Scientist: The target is ice-binding protein K1-A from Typhula ishikariensis, possibly just one domain of it, and the binder is a 65-residue minibinder.

Target sequence: AGPTAVPLGTAGNYAILASAGVSTVPQSVITGAVGLSPAAATFLTGFSLTMSSTGTFSTSTQVTGQLTAADYGTPTPSILTTAIGDMGTAYVNAATRSGPNFLEIYTGALGGKILPPGLYKWTSPVGASADFTIIGTSTDTWIFQIAGTLGLAAGKKIILAGGAQAKNIVWVVAGAVSIEAGAKFEGVILAKTAVTLKTGSSLNGRILSQTAVALQKATVVQK

Starting binder: DKVEELEEEILRKLNAKSGEFPAEVKDFRRIFKIIKKVFKEEGESDEEKKEFLQNLIELIDQRLQ

The predicted pose of the binder on its target:
């Protein structure tokens, strides 16, 4: 069971969608598309972009899909404006769900814990200094509402058990998100502010940030 | 056997709350079944099983009060 899924609209076409910038140093691996608006392609940094002949997208050896920015040729700007709007709608949808099944559990310290399907709400920072498990079936859903920061400590991972799927896990976060070196994260991140994936970290899901996404030799696989 | 004791405690707690919290108890029974299936399929140690079961008890206690 769990809460009704969060509609992503066209924001769901991206592995990474951001408003202010997407950067990588050193090189990362992204399976999916990258979009940036209203910032221009000068804020897609570290990808060694090759512009398409139509001027509507770029490619990079680091990214399996297309990279797009607000200063590209028609129709790219309007497609991105719609996607950014859908991301904002998804953020508000996820962040304003009422009646949490679990409120302030563990004071946000998730290491060593299991998380069944449901709507979760914290006003504190949320993080894990040990692995933790999200457990449920392939149709179950999770929404984690986090007013503060979200972190996953170096080398630690989210374990999906029972049949839980990353596409059905939404982390809606008002503070900064940091996935530390070598950590393995699961789910869709809807972030009000910056999301950082440190050296060797990975994420199965999507990163949908209202500001910036910074990658350091990270792996992102769109789910 | 501490694993069996924790499993019995979970069932006792859920039975005690089923009248007051029927939908929530149904959800926890479903999750308990998934946990036990994971135990059979993954070959967890007794310590890992106890950790999962203790965590489930904590969630039950917090949710069904």
């Amino acid at each position: 069971a769990g809460p009704t899924a969060v509609p992503l609209g066209t924001a769901g076409n991206y592995a990474i969608l951001a408003s202010a910038g997407v950067s990588t140093v050193p090189q990362s691996v992204i399976t999916g598309a990258v979009g940036l608006s209203p910032a221009a392609a000068t804020f897609l940094t570290g990808f060694s972009l090759t512009m398409s002949s139509t001027g509507t997208f770029s490619t990079s050896t680091q990214v399996t899909g297309q990279l797009t920015a607000a200063d590209y040729g028609t129709p790219t700007p309007s497609i991105l404006t719609t996607a950014i709007g859908d991301m904002g709608t998804a953020y508000v949808n996820a962040a304003t769900r009422s009646g949490p099944n679990f409120l302030e559990i563990y004071t946000g310290a998730l290491g060593g814990k299991i998380l069944p399907p449901g709507l979760y709400k914290w006003t504190s920072p949320v993080g894990a200094s040990a692995d933790f498990t999200i457990i449920g079936t392939s149709t179950d859903t999770w929404i984690f509402q986090i007013a503060g920061t979200l972190g996953l400590a170096a080398g630690k991972k989210i374990i999906l058990a029972g049949g839980a799927q990353a596409k059905n896990i939404v982390w809606v976060v008002a503070g900064a998100v940091s996935i530390e070196a070598g950590a393995k994260f699961e789910g869709v991140i809807l972030a009000k502010t910056a999301v950082t994936l440190k050296t060797g970290s990975s994420l199965n899901g999507r990163i949908l940030s209202q500001t910036a996404v910074a990658l350091q030799k990270a792996t992102v696989v769109q789910k | 056997d501490k694993v069996e004791e924790l499993e019995e405690e979970i069932l006792r707690k859920l039975n005690a709350k089923s009248g007051e919290f029927p939908a929530e108890v149904k959800d926890f029974r479903r999750i308990f079944k998934i946990i036990k299936k994971v135990f059979k399929e993954e070959g967890e140690s007794d310590e890992e099983k106890k950790e999962f079961l203790q965590n489930l008890i904590e969630l039950i206690d917090q949710r069904l009060q």

What is the site like?

Colleague: It is mostly loops, with some strand. Binder helix 2 meets target F102, P116, P117, I135 and D140, while helix 3 lies against target N101, F102, I105, Y106 and I114. All structures and effects on binding here are computed, not measured.

Scientist: The first candidate changes F to S at position 28 and L to I at position 59. What happens?

Colleague: The pair is predicted to impair binding severely. Binder F28 rests on target F102, and binder L59 sits among target F102, Y106, I114 and P116. Losing a ring and moving a branch point may spoil that hydrophobic fit, but no reliable pose emerges, and the two effects cannot be separated.

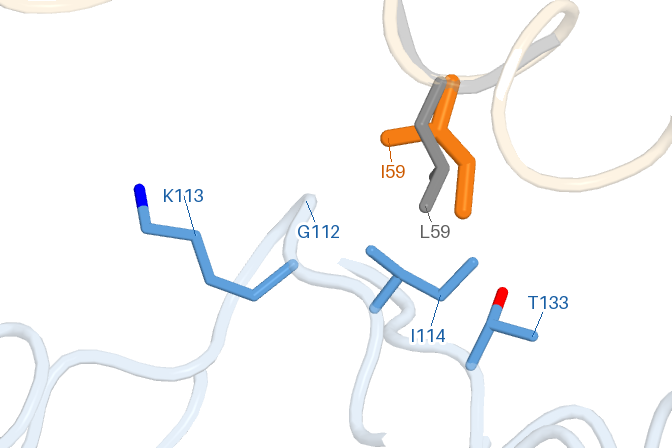
L to I at position 59 near target K113 and I114, with the old binder overlaid on the new pose, the old side chain gray, the new orange and target residues blue. Only one of the repeated predictions is pictured each time, with dashes for its possible hydrogen bonds; some don't hold up in repeat predictions, and the text doesn't count them.

Scientist: And L to N at position 59 alone?

Colleague: That is also predicted to impair binding greatly, leaving the binder's placement uncertain. A polar amide probably suits leucine's greasy surroundings poorly. The start remains the current lead.

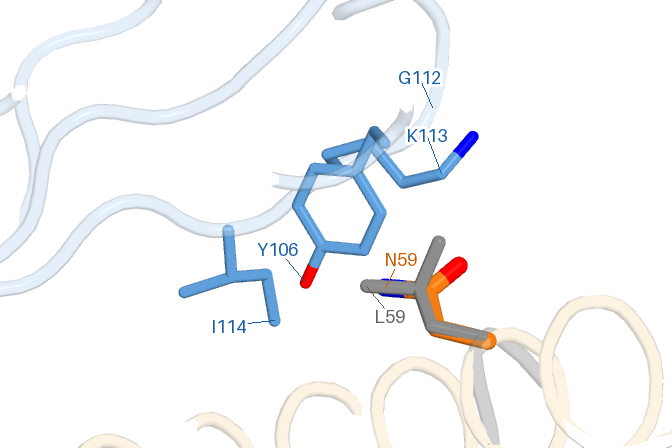
L to N at position 59, overlaid near target Y106 and I114.

Scientist: What about Q to Y at position 62 with R to H at position 63?

Colleague: Predicted binding is essentially unchanged. On helix 3, Q62 touches target I105 and R63 touches target N101. Both new rings reach target F102, with tyrosine hydrogen bonding to the target backbone at L103 and histidine at N101. Binder F28 loses its contact with F102, however, so gains and losses may cancel. Neither substitution is kept.

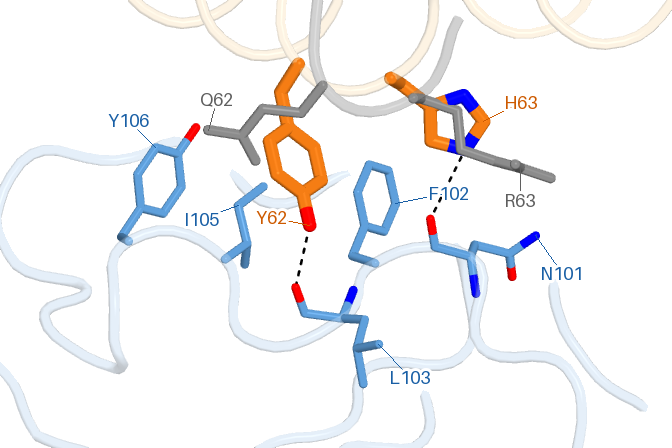
Q to Y at position 62 and R to H at position 63, with target N101, F102 and L103.

Scientist: How does N to Y at position 55 fare?

Colleague: It is predicted to impair binding sharply. Binder N55, on helix 3, hydrogen bonds to the backbone of target G112 and lies against K113 and I114. Tyrosine yields no trustworthy pose, perhaps because it is too bulky so near the target backbone.

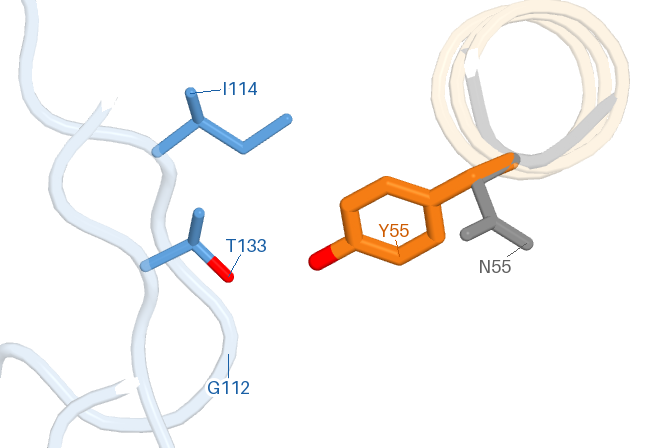
N to Y at position 55, overlaid near target G112 and I114.

Scientist: Next is E to K at position 8 with Q to H at position 62.

Colleague: This candidate is predicted to improve binding and becomes the current lead. Where glutamine meets only target I105, the flat histidine ring also meets F102 and L103. Position 8, on helix 1, makes no lasting contact either way, so histidine is the likelier contributor, though it is not tested alone.

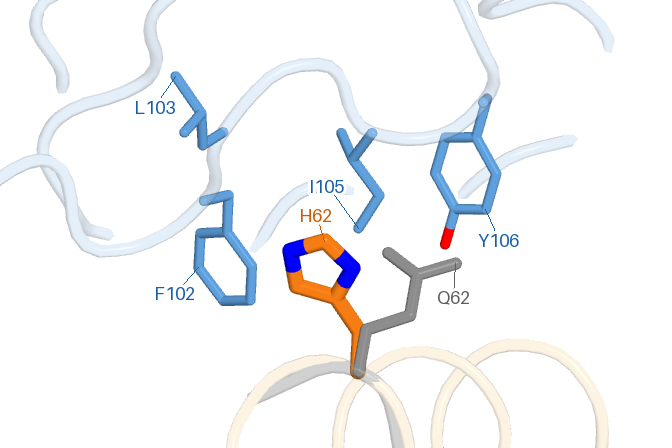
Q to H at position 62, with target F102, L103 and I105.

Scientist: Then F to A at position 52 with H to Y at position 62?

Colleague: They are predicted to impair binding, though with some doubt, and are dropped. In the current lead, F52 on helix 3 covers target I114 and T133, whereas alanine only grazes I114. Tyrosine keeps target F102 and bonds to the L103 backbone but gives up packing against L103 and I105. Thinner packing at either position could be responsible.

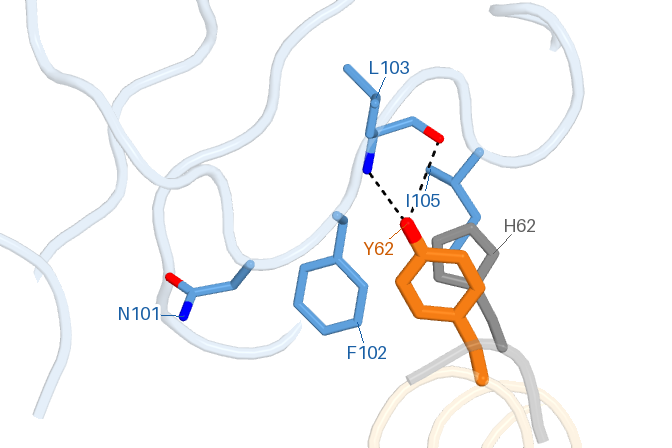
H to Y at position 62, with target F102, L103 and I105.

Scientist: What of K to I at position 50 with F to T at position 52?

Colleague: Together they are predicted to improve binding, and both join the current lead. Threonine still reaches target I114, though not T133, while binder position 50 has no stable contact before or after. The contacts do not explain the gain, but position 52 evidently can do without a ring.

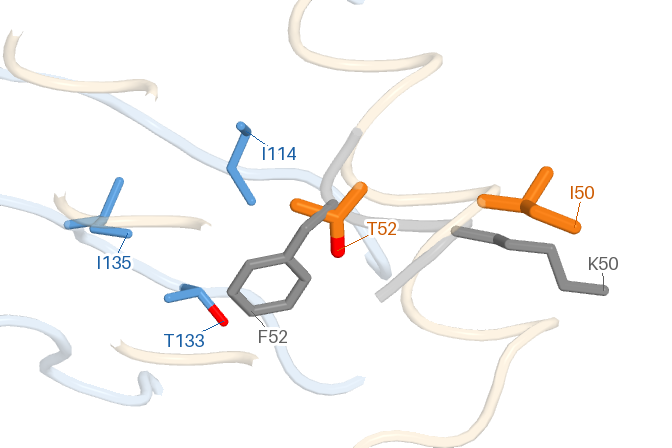
K to I at position 50 and F to T at position 52, with target I114, T133 and I135.

Scientist: Suppose we take I to H at position 34 with E to W at position 58.

Colleague: That combination is predicted to impair binding heavily, with no dependable pose. Binder I34 lies on target I135 and G136, and binder E58 on target Y106. Added polarity at the first spot or bulk at the second may be the cause.

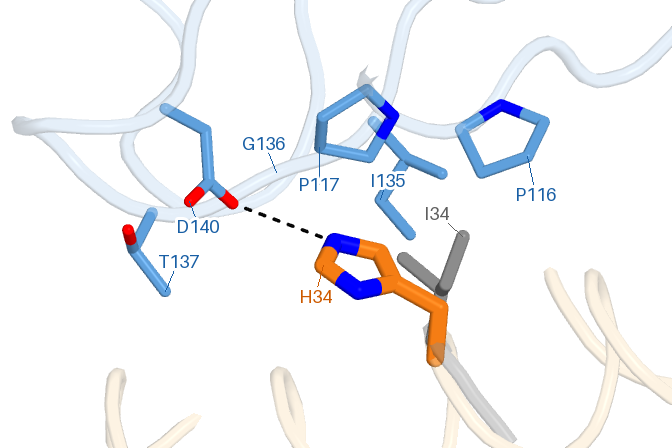
I to H at position 34, overlaid near target I135 and G136.

Scientist: And L to I at position 59, now with R to A at position 63?

Colleague: These substitutions are predicted to impair binding. Isoleucine retains target F102, I114 and P116 but misses I105 and Y106, and alanine no longer reaches target N101. The salt bridge from binder R30 to target D140 also disappears. Leucine's shape may matter, though isoleucine is never tried alone.

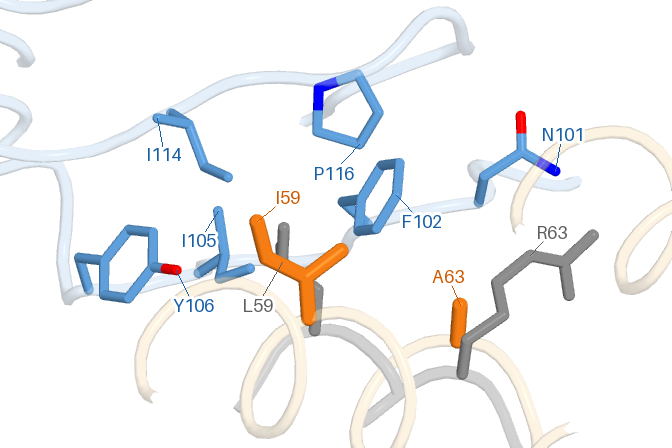
L to I at position 59 and R to A at position 63, with target N101, F102 and Y106.

Scientist: What does D to E at position 27 do?

Colleague: It is predicted to improve binding and enters the current lead. On helix 2, aspartate only brushes target A1, while glutamate, one carbon longer, hydrogen bonds to its backbone. That bond seems to outweigh sitting near the negative charge of target D140.

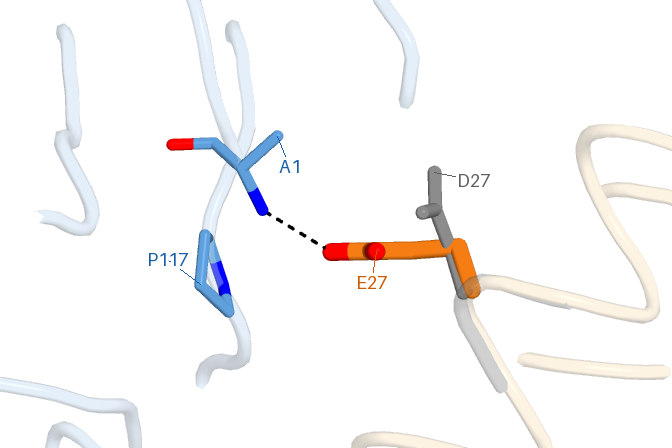
D to E at position 27, with target A1 and P117.

Scientist: How about H to F at position 62?

Colleague: Binding is predicted to hold about level, so histidine stays. Phenylalanine keeps target F102 and I105 but lacks the packing and backbone hydrogen bond that histidine now has with target L103. Binder N55 trades its bond to target G112 for bonds to Y106 and I114, which may compensate.

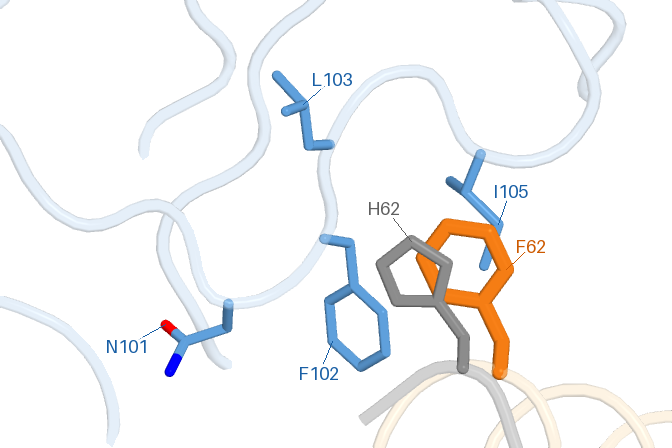
H to F at position 62, with target F102, L103 and I105.

Scientist: And R to Y at position 63?

Colleague: This one is predicted to impair binding. Tyrosine touches target N101 as arginine does and even adds a hydrogen bond to it. However, binder L59 loses target Y106, and binder H62 stops packing against target L103, suggesting that the ring unsettles its neighbours.

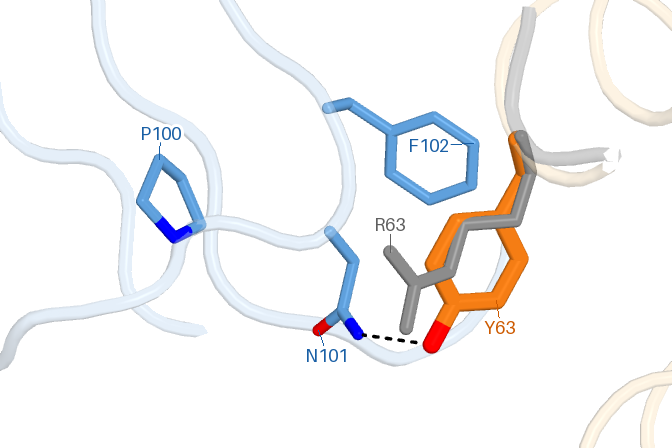
R to Y at position 63, with target P100, N101 and F102.

Scientist: What follows from I to L at position 34?

Colleague: It makes little difference to predicted binding, and isoleucine is retained. Leucine preserves the contacts with target I135 and G136 and adds G162, so this spot appears to accept either aliphatic shape.

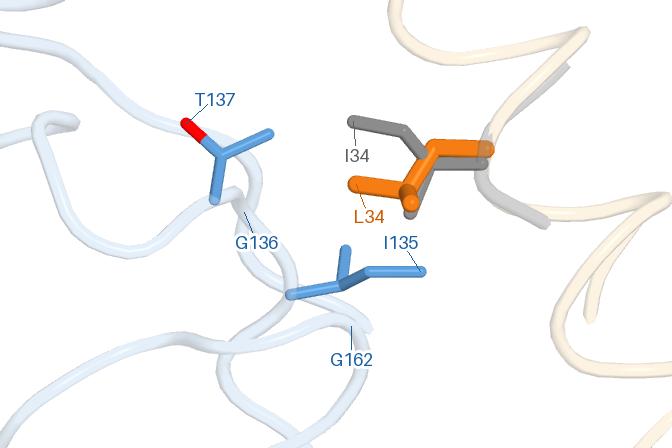
I to L at position 34, with target I135, G136 and G162.

Scientist: Consider R to Y at position 30 with I to K at position 31.

Colleague: The candidate is predicted to impair binding drastically and has no convincing pose. Binder R30 pairs with target D140, and binder I31 rests on target P116 and P117. Tyrosine cannot form that salt bridge, and lysine brings charge to nonpolar rings, so either could be at fault.

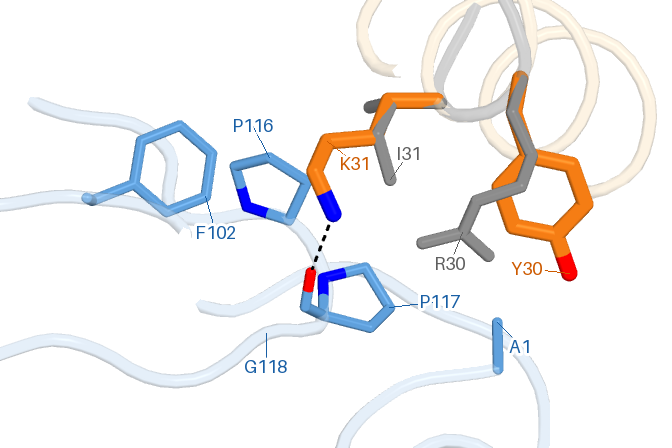
R to Y at position 30 and I to K at position 31, overlaid near target P116 and P117.

Scientist: What about N to E at position 55 with L to W at position 59?

Colleague: They are predicted to impair binding strongly, and the pose is unresolved. Binder N55 bonds to the backbone of target G112, and both original residues lie against target Y106 and I114. A charge and a large ring may be more than that space can accommodate.

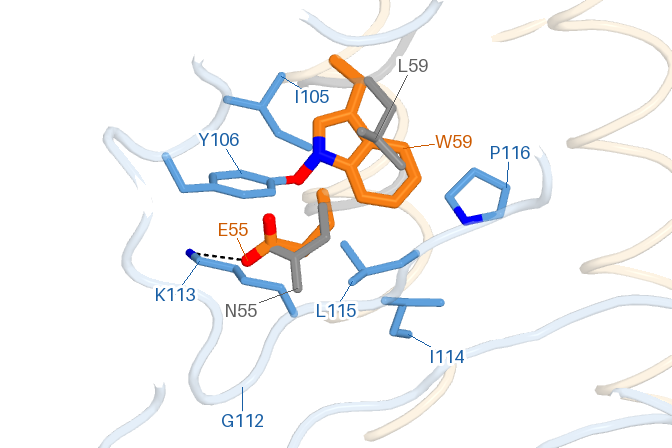
N to E at position 55 and L to W at position 59, overlaid near target Y106, G112 and I114.

Scientist: Which candidate is best overall?

Colleague: The current lead, which is predicted to bind far better than the start. It carries E to K at position 8, D to E at 27, K to I at 50, F to T at 52 and Q to H at 62.

Its sequence: DKVEELEKEILRKLNAKSGEFPAEVKEFRRIFKIIKKVFKEEGESDEEKIETLQNLIELIDHRLQ

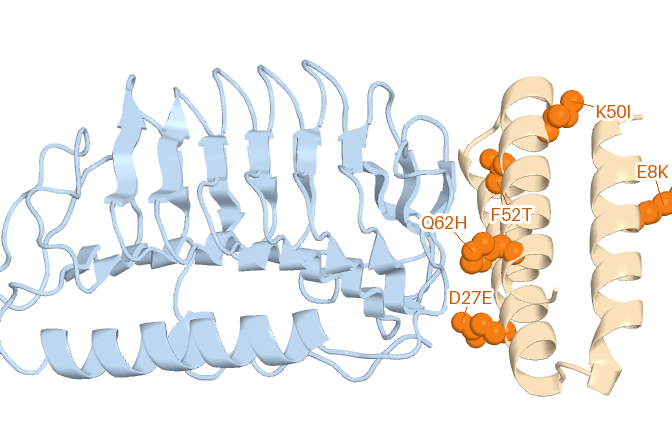
The whole final complex, with the target pale blue, the binder pale orange and side chains that differ from the start as orange spheres.

Scientist: So what does this target want from a binder?

Colleague: On helix 3, the predictions favor leucine at 59 in the hydrophobic patch of target F102, I105, Y106, I114 and P116, and a compact asparagine at 55 beside the target backbone. Histidine or phenylalanine suits 62, arginine beats tyrosine at 63, and threonine serves at 52, at least alongside isoleucine at 50.

On helix 2, they favor glutamate at 27 to reach target A1, and keeping arginine at 30 opposite target D140 and nonpolar side chains at 28, 31 and 34.

They argue most directly against asparagine at 59 and tyrosine at 55. Paired substitutions also caution against polarity at 28, 31 or 34, charge at 55, large rings at 58 or 59, and losing the salt bridge. An extra hydrogen bond is no assurance of better predicted binding when neighbouring packing is lost.